The site on this bacterial response regulatory domain-containing protein posed a mixed chemical problem: a binder had to cover exposed leucine, methionine and alanine side chains while accommodating the acidic and basic groups around them. The starting binder was a nanobody, and both chains are numbered sequentially rather than by an antibody scheme. All structures and binding effects described here were computed, not measured, however plausible they may seem.

Target sequence: MHILLVCDDAERGELFAQALKYADALITMCASPDEANAVMERLRANVLVVELRTAHDRARFIAAVRALPSERGGHVPALVLTGSHDDDEALRAAGFQLHLTMPVRAVELCDAVAMLAREPAAWPRL

Starting nanobody: QVQLQESGGGLVQAGGSLRLSCAASGSISNDPPMGWYRQAPGKQREFVAISYRSVTQYAGSVKGRFTISRDNAKNTVYLQMNSLEPEDTAVYYCNVRDGGVQYWGQGTQVTVSA

The predicted pose of the binder on its target:
Amino acid sequence: MHILLVCDDAERGELFAQALKYADALITMCASPDEANAVMERLRANVLVVELRTAHDRARFIAAVRALPSERGGHVPALVLTGSHDDDEALRAAGFQLHLTMPVRAVELCDAVAMLAREPAAWPRL
Amino acid sequence: QVQLQESGGGLVQAGGSLRLSCAASGSISNDPPMGWYRQAPGKQREFVAISYRSVTQYAGSVKGRFTISRDNAKNTVYLQMNSLEPEDTAVYYCNVRDGGVQYWGQGTQVTVSA
């Protein structure tokens, strides 16, 4: 399982990466939406894990991902992490499949990623 | 292949409670993600709740009122719906995600009268 971790804070990104190593997964870390978009042109992740400070950055990034054709990762399941009780319906409508409110336990993060890796839209037919 | 059977729907007055059940049968992996969606007339199907291992998620509109639970020995998921409102009126669908496929039940009608 390959996880693309998009986090705009280096220290929090490293904490998430450490927690996710218990998921027996390859993790590629990106510090920004632009870096993640560039990586997605070369790599097909099974799951996106997104923690971006602002709602604007989260919405803009996921919209760009969902505009991609499926063979370029446009349907990859995405977990979003936020620091507040954001509107779950808005996050799902934007294109996220799962939402966790921080703080999150390592087991919760790993279970959420494992659940999304079973999602039919993760890797649609090429 | 997975077959899903929902039950427990019905007509209830606002403020009342209902408990939905969904039994999964057939070729099903161990402990798959199971959940509930709903569809009101003229609206798109919307997420209600999902349960997988340590993960439980609710739609914001039902959080605090609805509780998802499961009995893995019976491959059954439940939805306890308390403090029901007329806006909860919908067909409720069971969902299982297994083997890269989403399976859906036929749905059970929940009607909440004022």

In the starting model, the nanobody's CDR2 loop lay against the target helix bearing D111 and M115 and reached the strand at L98 and H99. CDR1 and CDR3 met target R118 and E119. Each variant carried two binder mutations and was compared with the incumbent, the best design up to that point, so neither mutation's effect was isolated.

Variant 1 combined R53H and Q57Y in CDR2. R53 had formed a salt bridge with target D111, while Q57 had rested on target L98 and hydrogen-bonded to the H99 backbone. The pair was predicted to be harmful. No reliable pose emerged, possibly because two polar anchors were disturbed together.

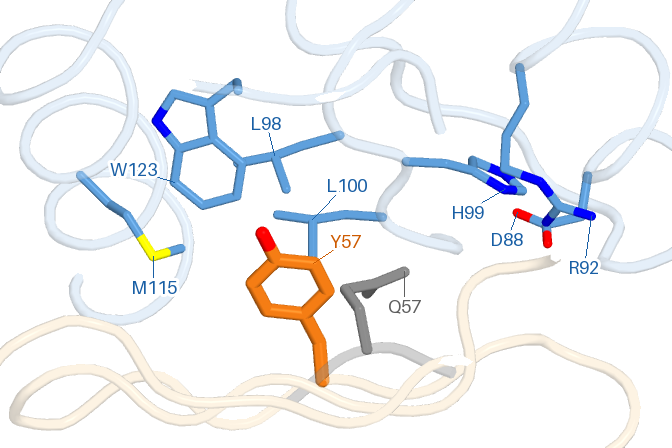
Q57Y near target L98 and H99, with the old side chain gray, the new one orange and target residues blue, as in all close-ups. These views use one predicted model apiece and draw its polar contacts as dashes; a bond that most other predictions lack is treated as absent in the text.

Variant 2 introduced S29D in CDR1 and Q102S in CDR3. S29 had hydrogen-bonded to target R118, and Q102 had no persistent partner. The mutations were predicted to be harmless but brought no clear benefit, so the incumbent stayed. D29 formed a salt bridge with R118, and S102 grazed target A122. An exposed ion pair may have offered little over the hydrogen bond it replaced.

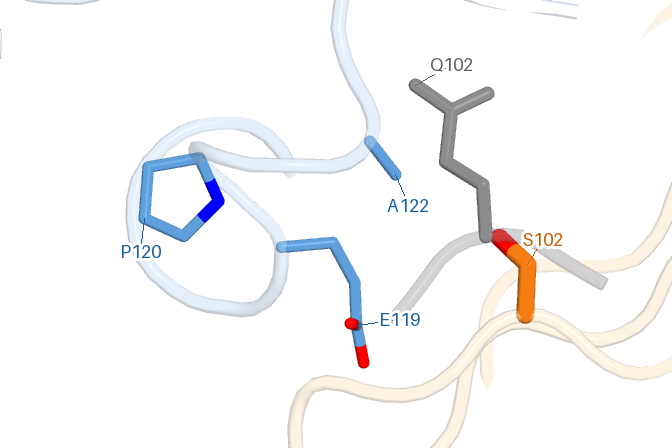
Q102S beside target E119, P120 and A122.

Variant 3 paired P33E with S54R. P33, in CDR1, had packed against target M115 and R118, and S54 had made side-chain and backbone hydrogen bonds to target D111. The result was a predicted loss, without a dependable pose. Glutamate probably suited the methionine poorly, and arginine may have been too long for serine's place, despite its complementary charge.

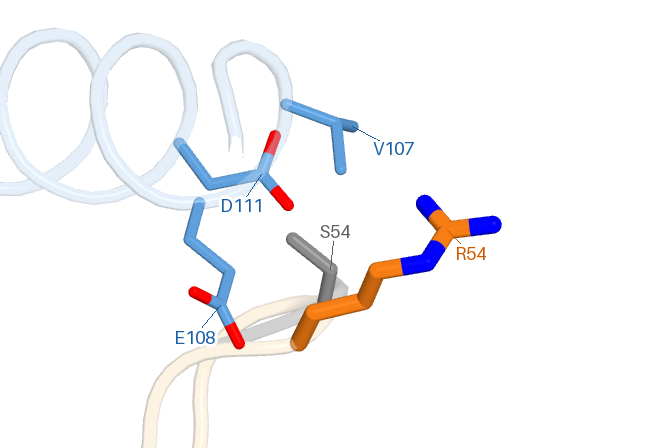
S54R beside target V107, E108 and D111.

Variant 4 changed the same proline with P33V and added R97I, replacing a CDR3 salt bridge to target E119. The modelled interface improved, and this became the incumbent. V33 kept contact with target M115, I97 packed against target E119 and A122, and binder D31 gained a salt bridge to target R118. Nonpolar packing and the new ion pair may have outweighed the lost one.

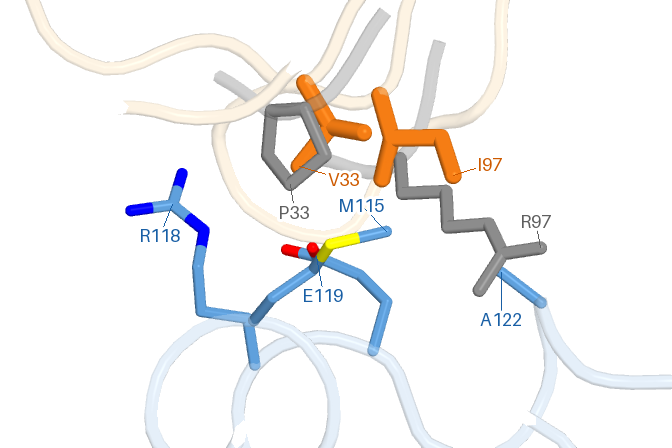
R97I and P33V with target M115, R118, E119 and A122.

Variant 5 carried S54G and Q57Y, altering the residues hydrogen-bonded to target D111 and H99. It scored far below the incumbent and could not be placed with confidence. Glycine lacks serine's hydroxyl and loosens a loop, which may have compounded the removal of the glutamine amide.

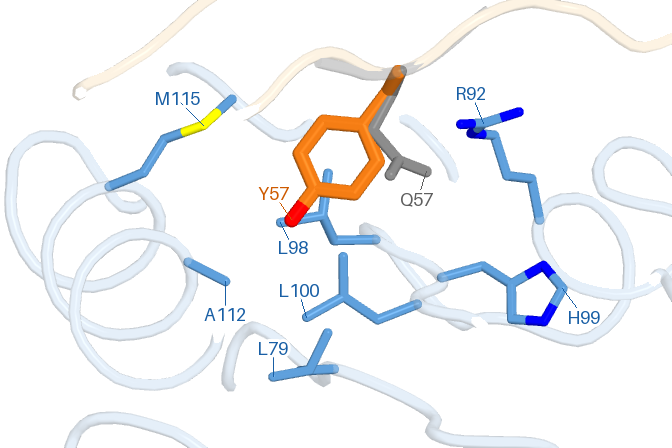
Q57Y laid onto the earlier design's pose, near target L98, H99 and L100.

In variant 6, V55L changed a residue packed against target D111 and A112, and Q57V changed the contact with target L98 and H99. A large predicted loss followed, and the pose was uncertain. Valine at 57 could not supply a side-chain hydrogen bond, and leucine's different branching may have fitted the helix less well.

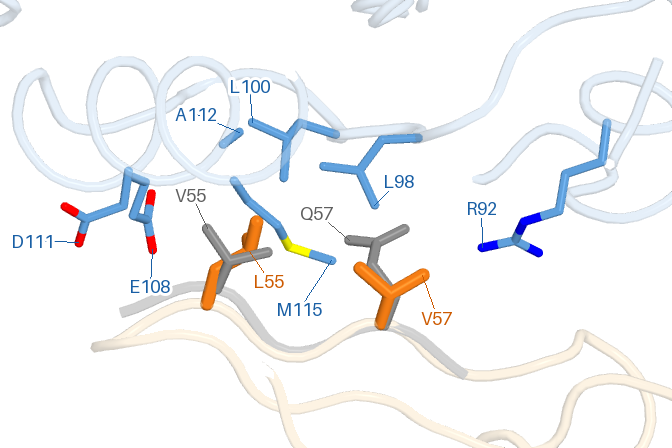
V55L and Q57V laid onto the earlier design's pose, near target L98, D111 and A112.

Variant 7 joined S54P, at the serine bound to target D111, with Y58W, at a tyrosine that only brushed target D88 and R92. The modelled interface deteriorated sharply, leaving no trustworthy pose. Proline has neither a hydroxyl nor a backbone NH, so it probably could not hold the aspartate as serine had.

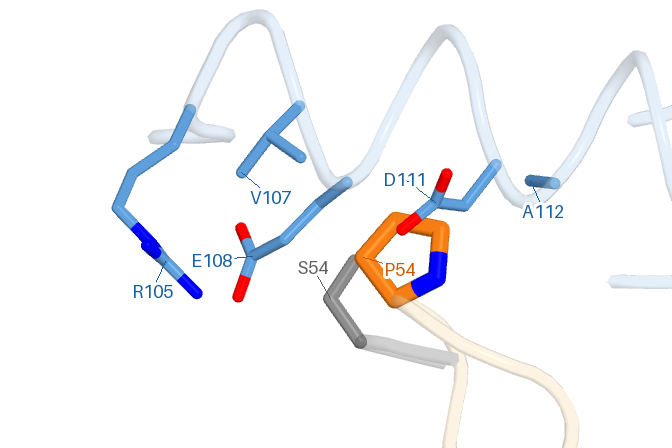
S54P laid onto the earlier design's pose, near target V107 and D111.

Variant 8 introduced Y52R and D98R. Y52 had packed against target A114, M115 and R118 and hydrogen-bonded to the last, while binder D98 had formed a salt bridge with the same arginine. The pair was predicted to be very harmful, and no convincing pose was found. Two added positive charges near R118 were a likely cause.

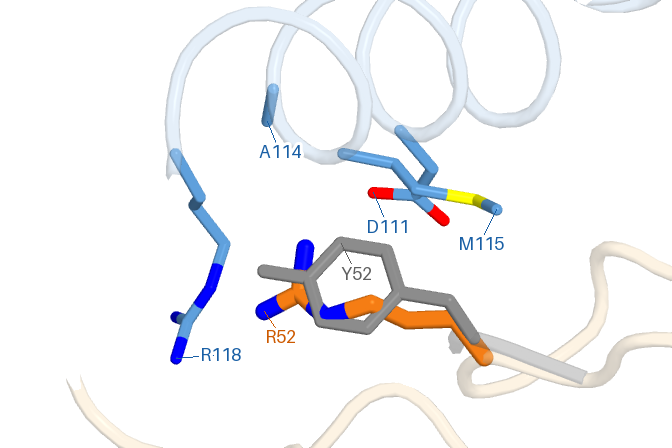
Y52R laid onto the earlier design's pose, near target A114, M115 and R118.

Variant 9 combined I50W and I97Q. I50, in CDR2, had touched target M115 and W123, and I97 had touched target E119 and A122. The predicted gain made it the incumbent. In a shifted pose, W50 spanned target L98, M115 and P124, while Q97 hydrogen-bonded to target R118 and the A122 backbone. Framework F47 moved from target R92 to R125. The broad indole plausibly covered more of the nonpolar patch.

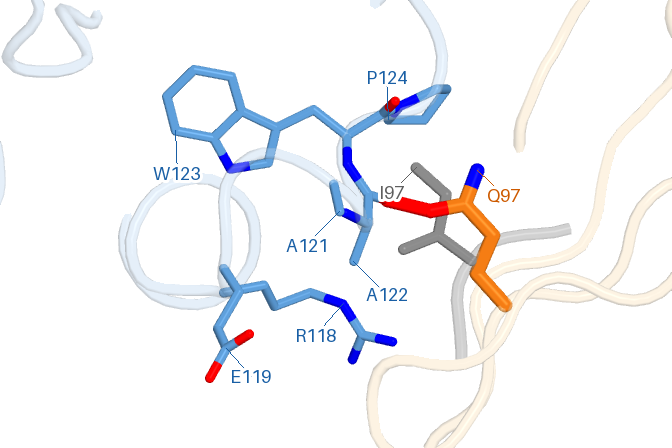
I97Q with target R118, A122 and P124.

Variant 10 applied W50L to that tryptophan and R53K to the arginine paired with target D111. It scored far below the incumbent. L50 retained target M115 and P124 but no longer reached L98, K53 touched D111 without a salt bridge, and binder F47 lost target R125. Preserving hydrophobicity and charge was apparently insufficient without the original size and geometry.

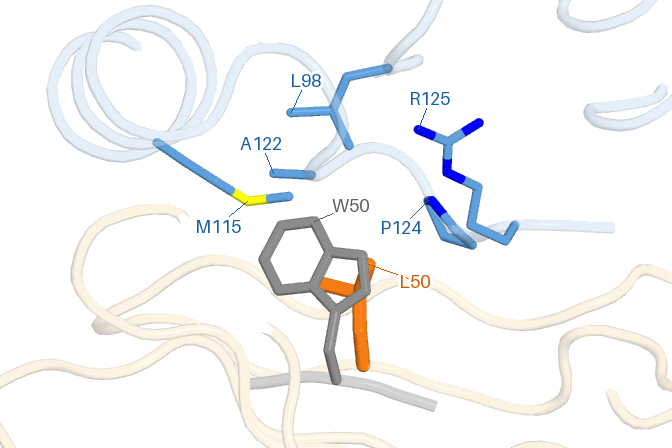
W50L with target L98, M115 and P124.

Variant 11 contained S54K and Q97W, replacing the hydrogen-bond partner of target D111 and that of target R118 and A122. The predicted loss was large, with no well-defined pose. Either larger side chain could have crowded the interface.

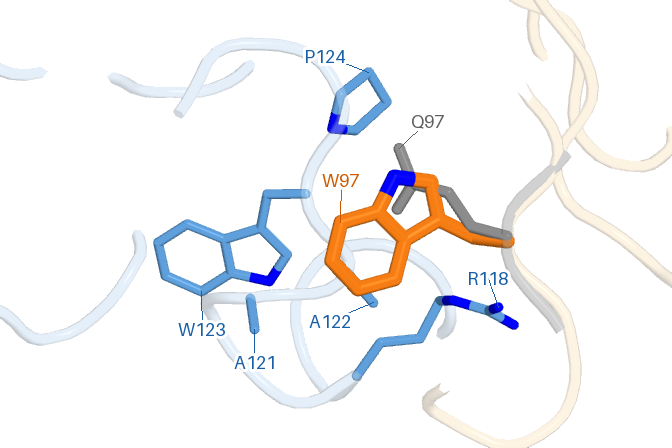
Q97W laid onto the earlier design's pose, near target R118, A122 and P124.

Variant 12 combined Y52H, at the ring lying on target A114 and M115, with Q97V, at the glutamine bound to target R118 and A122. The modelled interface deteriorated severely, and the pose could not be established. The smaller, more polar histidine may have covered the methionine poorly, and valine may have been too short.

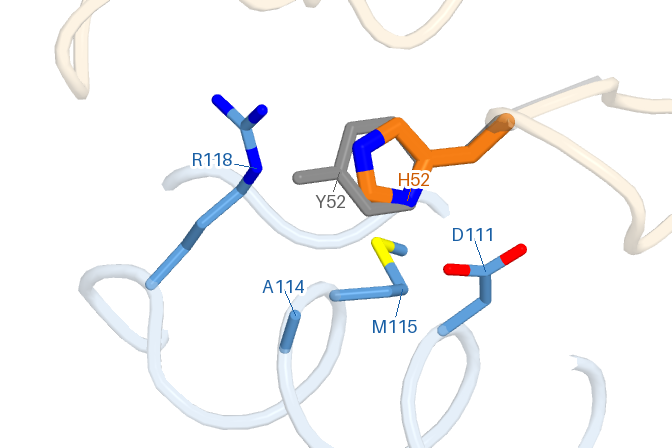
Y52H beside target A114, M115 and R118.

Variant 13 changed the same tyrosine with Y52F and added G99D at a CDR3 position without a steady contact. The pair was predicted to be helpful and was carried forward. F52 packed against target D111, A114, M115 and R118, whereas D99 found no lasting partner. Framework Y37 took over from F47 at target R125, adding a hydrogen bond to its backbone. Removing the hydroxyl may have let the ring settle more closely.

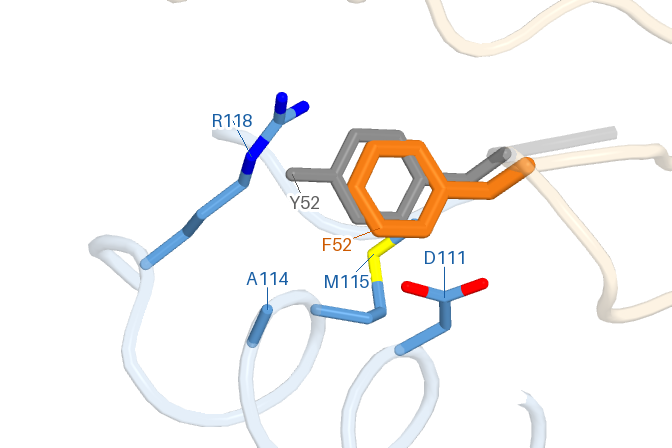
Y52F with target D111, A114, M115 and R118.

Variant 14 introduced V55I and Q102H. V55 had contacted target E108, D111 and A112, and Q102 had by then come to rest on target R125. It scored above the incumbent and replaced it. I55 kept the same partners, while H102 added hydrogen bonds to the backbone of target A121 and W123, although binder F52 lost target A114. Both the new bonds and a larger side chain with valine's branching could have contributed.

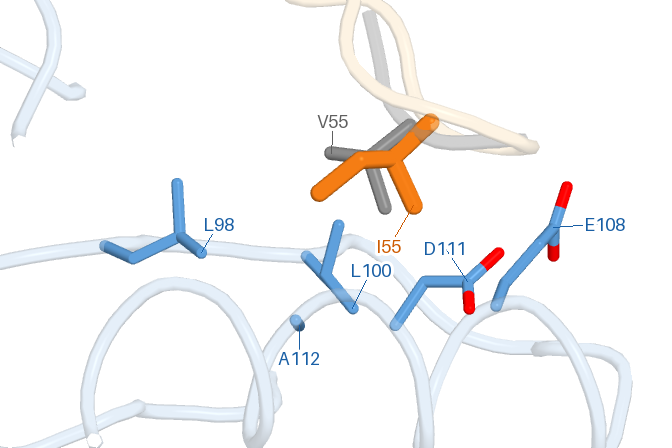
V55I with target E108, D111 and A112.

Variant 15 paired Q97I with V101T in CDR3. Q97 had packed on target A122 and hydrogen-bonded to its backbone, and V101 had no regular contact. The modelled interface improved, and both mutations were kept. I97 packed against target A122 and P124, while T101 remained unengaged. Binder W50 gained a hydrogen bond to the target R125 backbone, and F47 returned to that residue, but H102 lost target W123 and R125. Isoleucine may have suited the shifted pose, in which it could reach the proline.

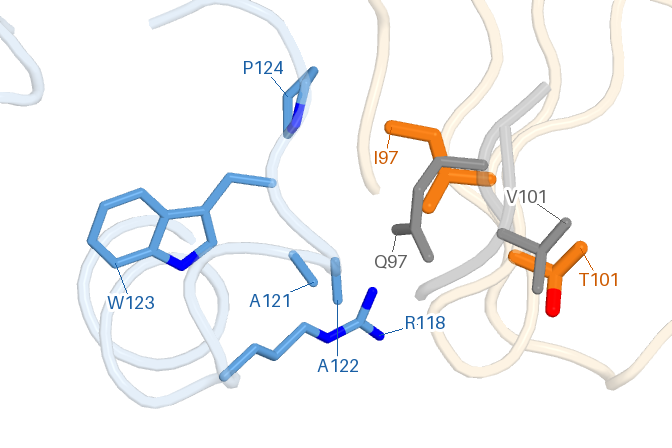
Q97I and V101T, shown with target A122, W123 and P124.

Variant 16 restored two starting residues through F52Y and I97R. F52 had packed against target M115 and R118, and I97 against target A122 and P124. The reversions were predicted to be strongly harmful. Y52 hydrogen-bonded to R118, and R97 lay against target E119 and W123 without a salt bridge. Binder V33 lost P124 and Y37 lost target R125, suggesting that the hold on the target's C-terminal tail had loosened.

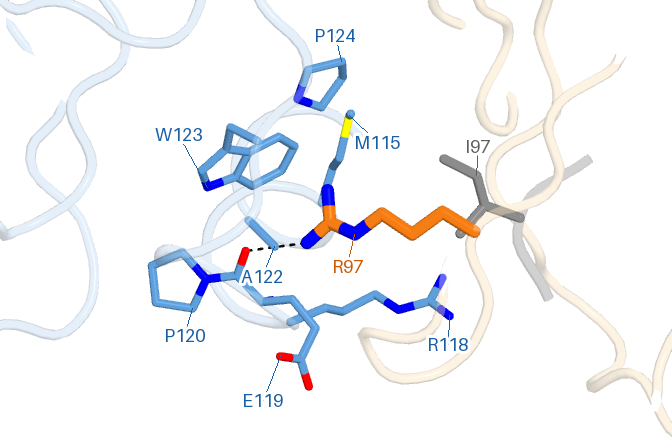
I97R with target E119, A122, W123 and P124.

The best design overall was variant 15, which scored far above the start and had a confidently predicted interface. It carried P33V, I50W, Y52F, V55I, R97I, G99D, V101T and Q102H.

Final nanobody: QVQLQESGGGLVQAGGSLRLSCAASGSISNDPVMGWYRQAPGKQREFVAWSFRSITQYAGSVKGRFTISRDNAKNTVYLQMNSLEPEDTAVYYCNVIDDGTHYWGQGTQVTVSA

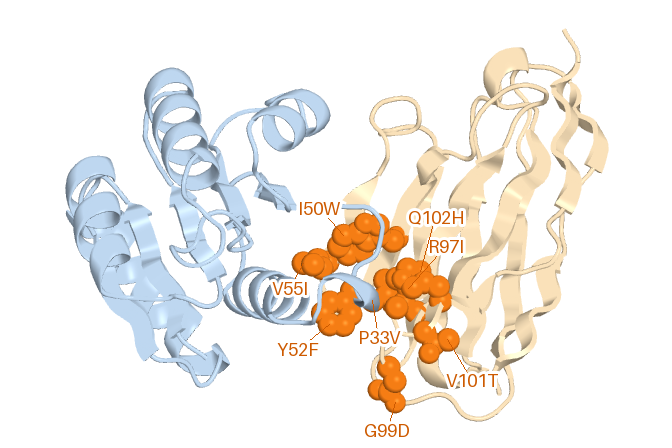
The final complex, with the target pale blue, the binder pale orange and side chains differing from the start as orange spheres.

Taken together, the predictions favored nonpolar coverage of target L98, M115, A122 and P124, supplied by binder V33, W50, F52 and I97, with I55 against target A112. Around this core they favored specific polar partners: binder R53 and S54 for target D111, D31 for target R118, and Q57 for the target H99 backbone. Binder Y37, F47, W50 and H102 held the target's tail through packing and hydrogen bonds to its backbone. Binder D99 and T101 had no demonstrated role.

The predictions disfavored every variant that replaced binder R53, S54 or Q57, as well as those that shrank W50 to leucine, put arginine or histidine at 52, or added positive charge near target R118. Because the mutations came in pairs, these remained inferences about individual positions, best supported for S54, where four chemically varied replacements all accompanied predicted losses.